# Nanobody design against UPF0102 protein SY88_06555

The target was the bacterial UPF0102 protein SY88_06555: MTNKRQELGRKGEEIAASHLLKLGYRIIERNFRCRLGEIDMVAEEAGELVFVEVRTRSSHVFGLPEESVGWDKQARLRRLAQYYLISHRQSQCRCRFDVVSVTMDAQTGKKQVKVIKDAF

The starting nanobody, numbered sequentially along its chain: DVQLVESGGGLVNPGGSLRLSCAASGRTGGIDIDGWFRQAPGKEREFVVAILWDDEAYDAVSLEGRFTISRDNAKNTVYLQINSLRPEDTAVYYCASLYLRRLPGTSGYEARFYWGQGTLVTVSS

Backbone model:
């Protein structure tokens, strides 16, 4: 189960990255890590800095939670973004948080990607 | 408007210690992160250490723990303790505050930096 979830997450991030490139995003960094946690992607789109959270689900697994990002995770991502900005950017900018939802049907191989801009 | 005023700089011998203060005013709420930066003559400003609103501190790896940030929320003051001072630590030290604020009527956030005027630390050679 753990290996399959890690593999699913990795595939989801690859799919998300490819999809965002097609939409005109420029990916600056993947898997930014620090003691606070991890940002899946840092990108630029339409003149804004974008912090991307990728959510990957298999349509075969019934009863999984909502794709929305919970309040705890939102707070952590905002703290991560602040740390990224002070440590790596140090300039005034506009930024936002996007959620990319990747759903993969394990039986058919079909995938669906939804980009929720300014999710929180 | 956030205003930051540094103090505590001066001339110090190698191996010595110094404590810098950053008095803040005009904070209007929101989530902020405070930090210290330094700029040696002819060099770019570099990140030293930051402290989050929950008092967790994050420093630049290259500084080997000689720099400790702390905060007194009752006095609205951020401190930088510098130990085992070396001549290469000679620089103007700046306090900074980062605010991440949602903009009314628009999408996204604005990241704003506020900077103090700096305080000079000179380590004799």
């Amino acid at each position: 189960m753990t290996n399959k979830r890690q593999e699913l997450g990795r595939k989801g991030e690859e799919i998300a990255a490819s999809h965002l490139l097609k939409l005109g995003y420029r990916i600056i960094e993947r898997n930014f890590r620090c003691r606070l946690g991890e940002i899946d992607m840092v990108a630029e789109e339409a003149g804004e800095l974008v912090f991307v959270e990728v959510r990957t689900r298999s349509s075969h697994v019934f009863g999984l939670p909502e794709e929305s990002v919970g309040w705890d995770k939102q707070a952590r991502l905002r703290r991560l973004a602040q740390y990224y900005l002070i440590s790596h950017r140090q300039s005034q900018c506009r930024c936002r948080f996007d959620v990319v939802s990747v759903t993969m049907d394990a039986q058919t191989g079909k995938k669906q990607v939804k980009v929720i801009k300014d999710a929180f | 408007d956030v205003q930051l005023v540094e103090s505590g700089g001066g001339l110090v011998n190698p191996g010595g210690s110094l404590r810098l203060s950053c008095a803040a005013s005009g904070r209007t709420g929101g989530i902020d992160i405070d930090g210290w930066f330094r700029q040696a003559p002819g060099k770019e400003r570099e990140f030293v250490v930051a402290i989050l609103w929950d008092d967790e501190a994050y420093d630049a790896v290259s500084l080997e723990g000689r720099f400790t940030i702390s905060r007194d929320n009752a006095k609205n003051t951020v401190y930088l303790q510098i130990n085992s001072l070396r001549p290469e630590d000679t620089a103007v030290y700046y306090c900074a505050s980062l605010y991440l604020r949602r903009l009314p009527g628009t999408s996204g956030y604005e990241a704003r930096f506020y900077w103090g005027q700096g305080t000079l630390v000179t380590v004799s050679s």

All structures and outcomes described here came from model predictions, not from experiments.

## CDR1 and CDR2 along the target helix

Round 1 introduced Ile31Phe/Gly35Ser into CDR1, and predicted affinity was essentially unchanged. Binder residue 31 lost its backbone hydrogen bond to target Gln82, while Ser35 rested against target Ile86, which glycine had only grazed. The starting design remained the template, the best sequence so far.

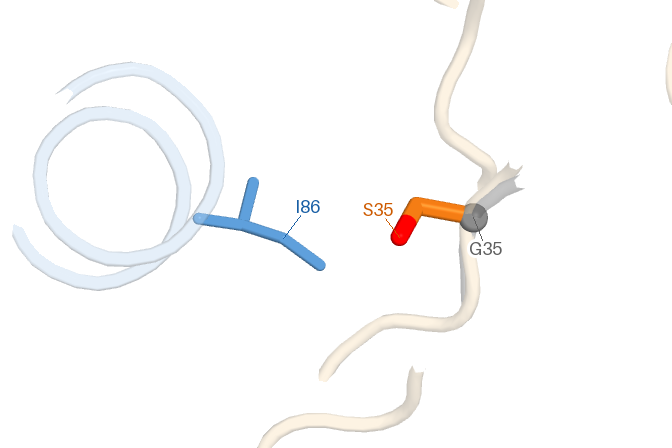
Gly35Ser beside target Ile86, with the old side chain in gray, the new one in orange and the target in blue. Only one of the repeated predictions is pictured each time, with dashes for its possible hydrogen bonds; the text counts only contacts that most of the models share.

In round 2, Gly35Asp/Asp54Lys was strongly disfavored by the calculation. Binder Asp35 placed a carboxylate against the target's hydrophobic Ile86, and Lys54 in CDR2 lost the salt bridge to target Arg79. Either burying a charge or bringing like charges together could have been responsible.

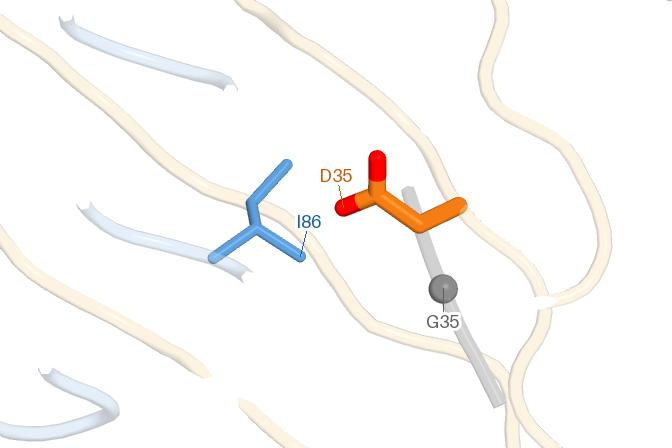
Gly35Asp beside target Ile86.

## CDR3 and the neighboring loops

With Ile31Met/Arg102Leu in round 3, predicted affinity fell. The binder's Arg102, in CDR3, had formed a salt bridge with target Asp118 and a hydrogen bond to the Phe120 backbone, and leucine could form neither. Met31 only brushed target Gln82, but that hydrogen bond had seemed expendable in round 1, making position 102 the likelier cause.

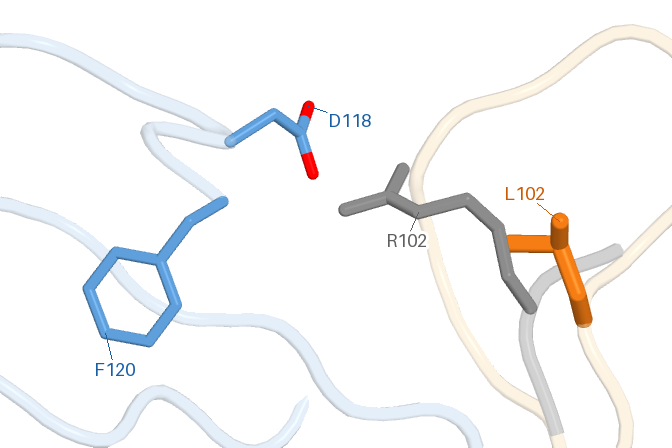
Arg102Leu with target Asp118 and Phe120.

Round 4, Leu98His/Arg102Tyr/Gly108Tyr, also had a negative predicted effect. Binder His98 kept leucine's contacts with target Gln82 and Leu85, though with a more polar side chain. Tyr102 made no stable contact, and Tyr108 exchanged a backbone hydrogen bond to target Asp118 for contact with Glu48. The lost bonds at the target's C-terminus may have mattered.

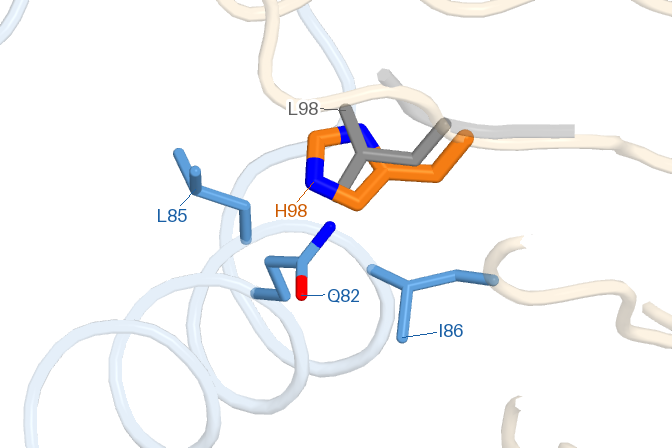
Leu98His with target Gln82, Leu85 and Ile86.

Asp34Pro/Ala57Leu left predicted affinity about level in round 5. Binder residue 34 stayed at the fringe of target Ile86. Residue 57 bonded to target Arg35 through its backbone, which leucine did just as alanine had.

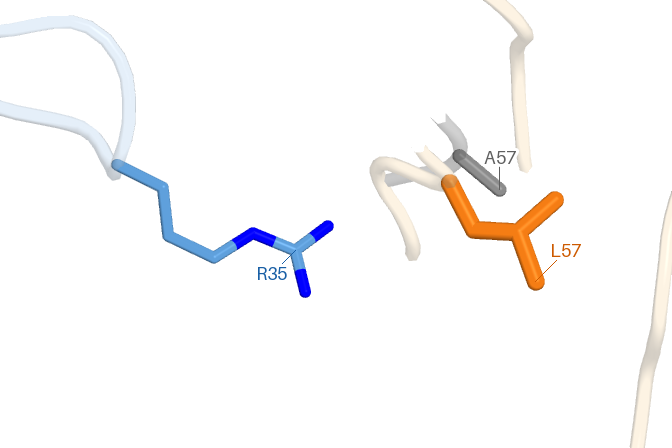
Ala57Leu beside target Arg35.

The round 6 variant, Ile31Ser/Ile33Trp/Ala111Trp, was predicted to bind far worse. No reliable binding pose emerged, so its contacts could not be interpreted. In the template, binder Ile33 lay against target Ile86, while Ala111 touched Leu85 and paired with the Cys93 backbone. Tryptophan may have been too large for either site.

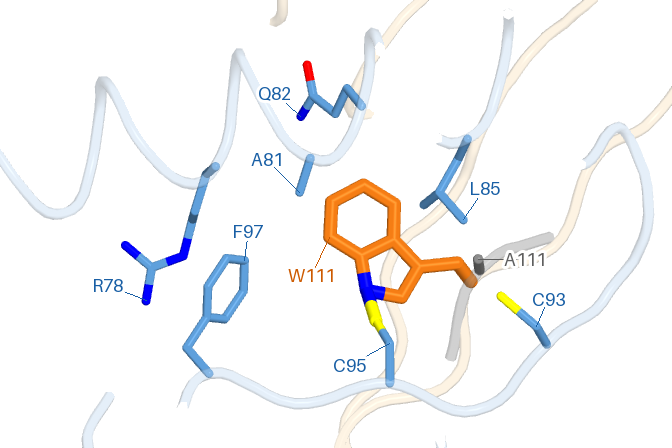
Ala111Trp among target residues including Gln82, Leu85, Cys93 and Cys95.

## CDR3 between the target helix and strand

Round 7 combined Leu100Phe/Phe113Leu, and predicted affinity rose. Binder Leu100 had reached only target Gln82, whereas phenylalanine also met Leu85, Cys95 and Phe97, a largely nonpolar patch suited to an aromatic ring. Leu113 kept the contacts with target Ile86, Gln90 and Ser91, reached Arg89 and added a backbone hydrogen bond with Ser91. Framework residues Phe37 and Arg45 also engaged target Arg89, although binder Asp54 lost its salt bridge. Both substitutions entered the template, and their contributions could not be separated.

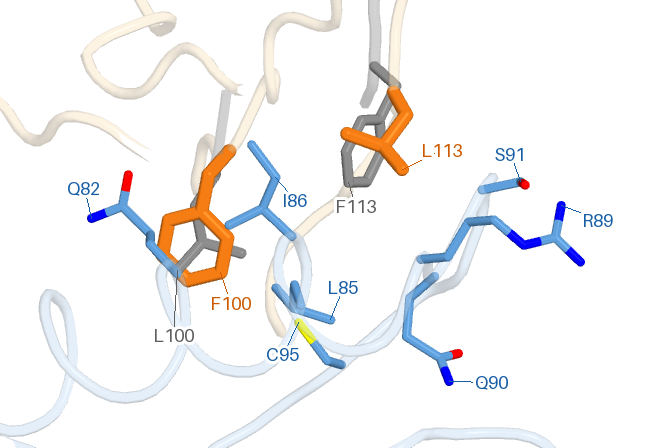
Leu100Phe and Phe113Leu with target Gln82, Leu85, Ile86, Arg89, Gln90, Ser91 and Cys95.

Trp53Pro/Asp59Asn/Leu113Ala, in round 8, was inferior to this template by the score. Binder Ala113 preserved the backbone bond with target Ser91 but no longer reached Ile86, Arg89 or Gln90. Pro53 gave up tryptophan's contact with target Arg79, and residue 59 remained peripheral. Reduced side-chain burial was a plausible cause.

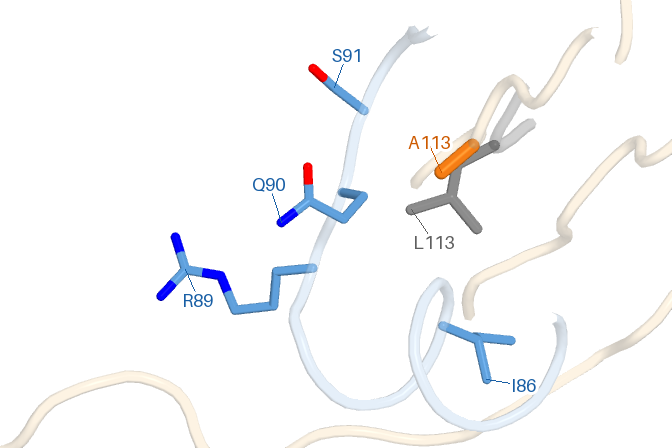
Leu113Ala with target Ile86, Arg89, Gln90 and Ser91.

Predicted affinity dropped sharply in round 9 with Ala50Ile/Leu113Tyr. Binder Ile50 added target Tyr83 to its contact with Ile86. Tyr113 hydrogen-bonded to the target's Leu85 backbone but lost Ile86 and the backbone pairing with Ser91, while framework Phe37 and Arg45 released Arg89. The added bulk may have disturbed the fit.

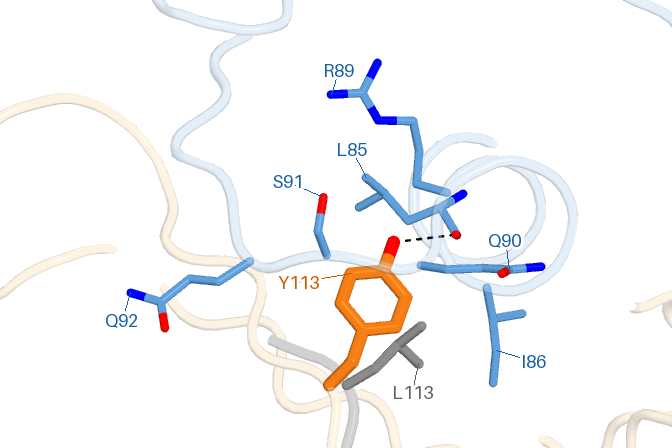
Leu113Tyr with target Leu85, Ile86 and the stretch from Arg89 to Gln92.

## CDR2 and the CDR3 segment near the target's C-terminus

The calculation was indifferent to Asp34Thr/Tyr58Phe/Ser107Leu in round 10. Binder Phe58 lost tyrosine's contacts with target Arg35, Leu36 and Tyr83, suggesting that they contributed little. Leu107 retained a backbone hydrogen bond to target Arg94 and also touched Asp118, while Thr34 stayed marginal.

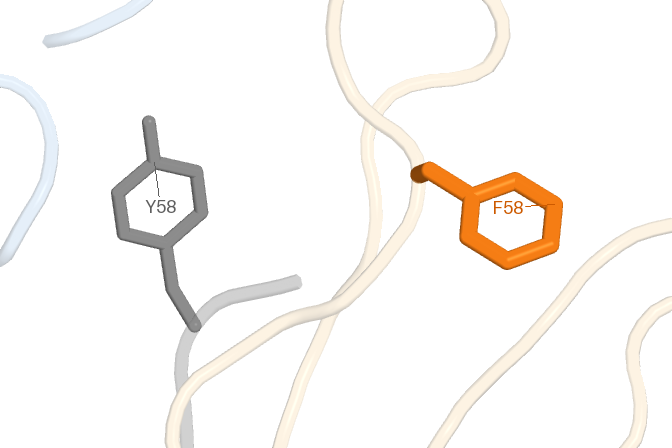
Tyr58Phe, with the old binder laid onto the new pose and no target residue close enough to be drawn.

Round 11, Leu52Phe/Ser107Asn/Gly108Arg, was favored by the calculation. Binder Phe52 extended from target Leu36 to Arg79, and Asn107 traded the bond to Arg94 for one to the Asp118 backbone, also contacting Phe120. Arg108 formed salt bridges with the acidic target residues Glu48 and Asp118, despite lying near Arg96. Elsewhere, binder Asp54 regained its salt bridge and Arg102 lost its own. All three substitutions were carried into the template, with none tested alone.

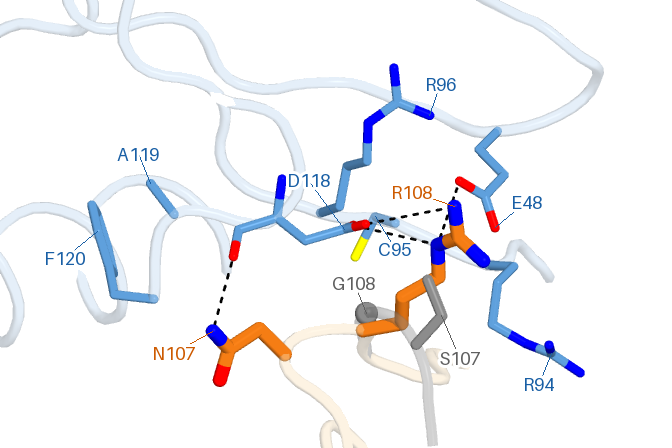
Gly108Arg and Ser107Asn with target Glu48, Arg94, Arg96, Asp118 and Phe120.

## Hydrophobic and charged contacts across the interface

For Glu56Asn/Tyr109Leu/Leu113Asp in round 12, the predicted effect was strongly negative. Neutral Asn56 lost the binder's salt bridge from that position to target Arg79. Leu109 kept the backbone pairing with target Cys95 but none of tyrosine's contacts with Arg78, Phe97 or Phe120. Asp113 hydrogen-bonded to target Ser91 and Gln92 while leaving Ile86, and these polar bonds apparently could not offset the combined losses.

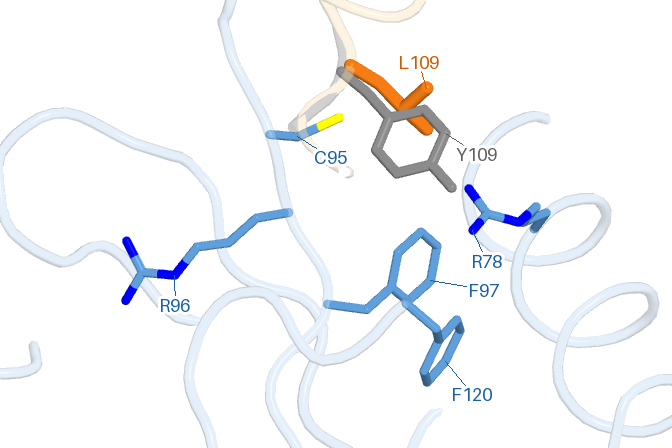
Tyr109Leu with target Arg78, Cys95, Arg96, Phe97 and Phe120.

Arg108Pro/Leu113Phe was predicted to bind worse in round 13. Binder Pro108 still touched target Asp118 but formed no salt bridges. Phe113 lost the Ser91 backbone bond, and the framework again let go of target Arg89, as it had with tyrosine. This suggested that a ring at 113 fitted poorly, although proline may also have constrained the loop.

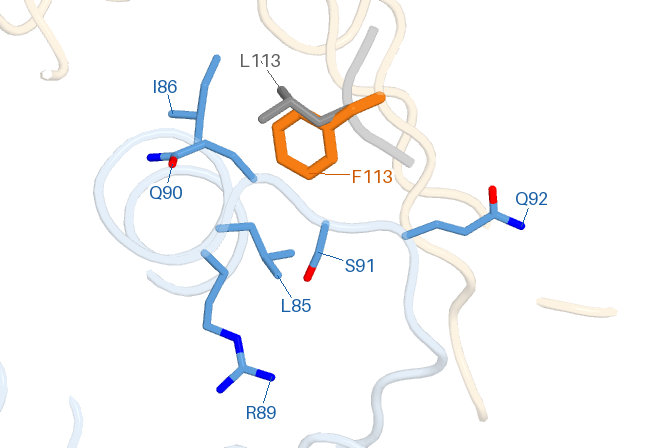
Leu113Phe with target Leu85, Ile86 and the stretch from Arg89 to Gln92.

In round 14, Glu56Ser/Leu98Ile lowered predicted affinity. Binder Ser56 offered target Arg79 a hydrogen bond in place of a salt bridge. The β-branched Ile98 kept target Leu85 but shifted from Gln82 to Ile86. Either the missing charge or the altered shape could have explained the decline.

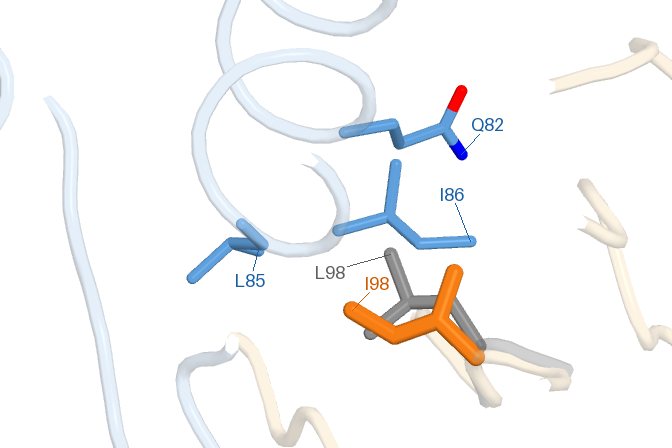
Leu98Ile with target Gln82, Leu85 and Ile86.

Round 15 tested Asp54Trp/Tyr58Glu/Arg108Met, which was about equal to the template by the score. Binder Trp54 and Glu58 made no lasting target contacts, and Met108 lay against target Arg94 instead of pairing with Glu48 and Asp118. The contacts did not explain this tolerance, which cautioned against crediting round 11 to salt bridges alone.

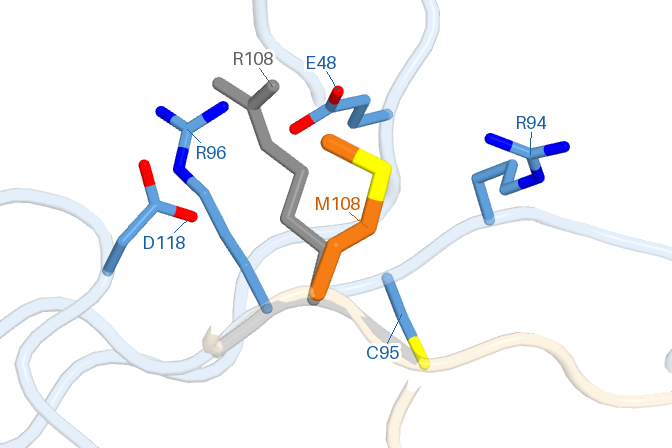
Arg108Met with target Glu48, Arg94, Arg96 and Asp118.

Tyr58Val/Tyr109Phe had no appreciable predicted effect in round 16. Binder Val58 still touched target Leu36 and Tyr83. Phe109 lost the hydrogen bonds to target Arg78 and Phe120, yet its ring stayed against Arg78, Cys95 and Phe97, with the backbone pairing intact. Together with round 12, this suggested that the ring mattered more than the hydroxyl.

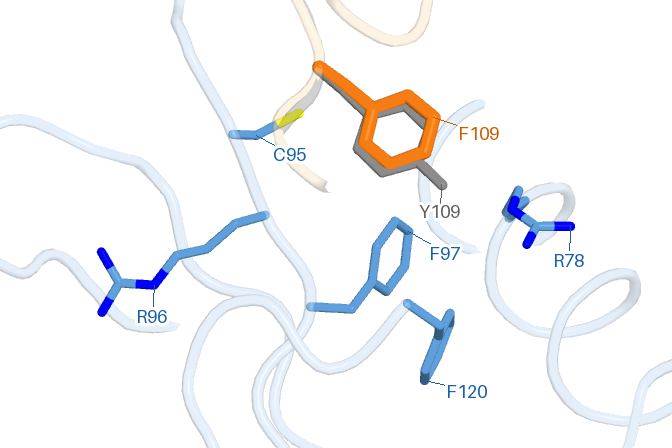
Tyr109Phe with target Arg78, Cys95, Arg96, Phe97 and Phe120.

## The interface as a whole

The best design was the round 11 template, carrying Leu52Phe/Leu100Phe/Ser107Asn/Gly108Arg/Phe113Leu. It was predicted to bind far better than the starting nanobody, with a confidently modelled interface.

Its sequence: DVQLVESGGGLVNPGGSLRLSCAASGRTGGIDIDGWFRQAPGKEREFVVAIFWDDEAYDAVSLEGRFTISRDNAKNTVYLQINSLRPEDTAVYYCASLYFRRLPGTNRYEARLYWGQGTLVTVSS

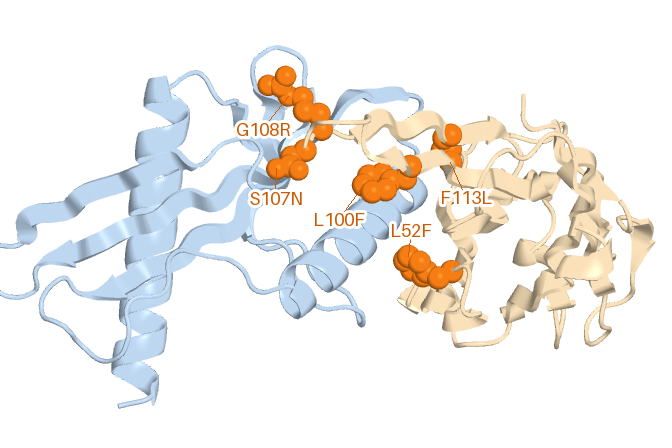
The final complex, with the target in pale blue, the binder in pale orange and side chains that differ from the start as orange spheres.

The predictions favored hydrophobic coverage of the target helix around Gln82, Leu85 and Ile86, with CDR3 backbone bonds to target Ser91, Cys93 and Cys95. On the binder, this meant aromatic rings at 100 and 109 against target Cys95 and Phe97, leucine at 98, and leucine at 113, which left the framework in contact with target Arg89. Binder Phe52 and an acidic residue at 56 suited target Arg79, while Asn107 and Arg108 suited the region around Asp118. Binder positions 34, 57 and 58 were tolerant, and the salt bridges from 54 and 108 appeared dispensable.

Because substitutions always came in groups, the choices to avoid were inferred. The predictions disfavored variants with aspartate near target Ile86 (binder 35 or 113), lysine at 54, tryptophans at 33 and 111, leucine or tyrosine at 102, proline at 108, leucine at 109, or alanine or an aromatic ring at 113.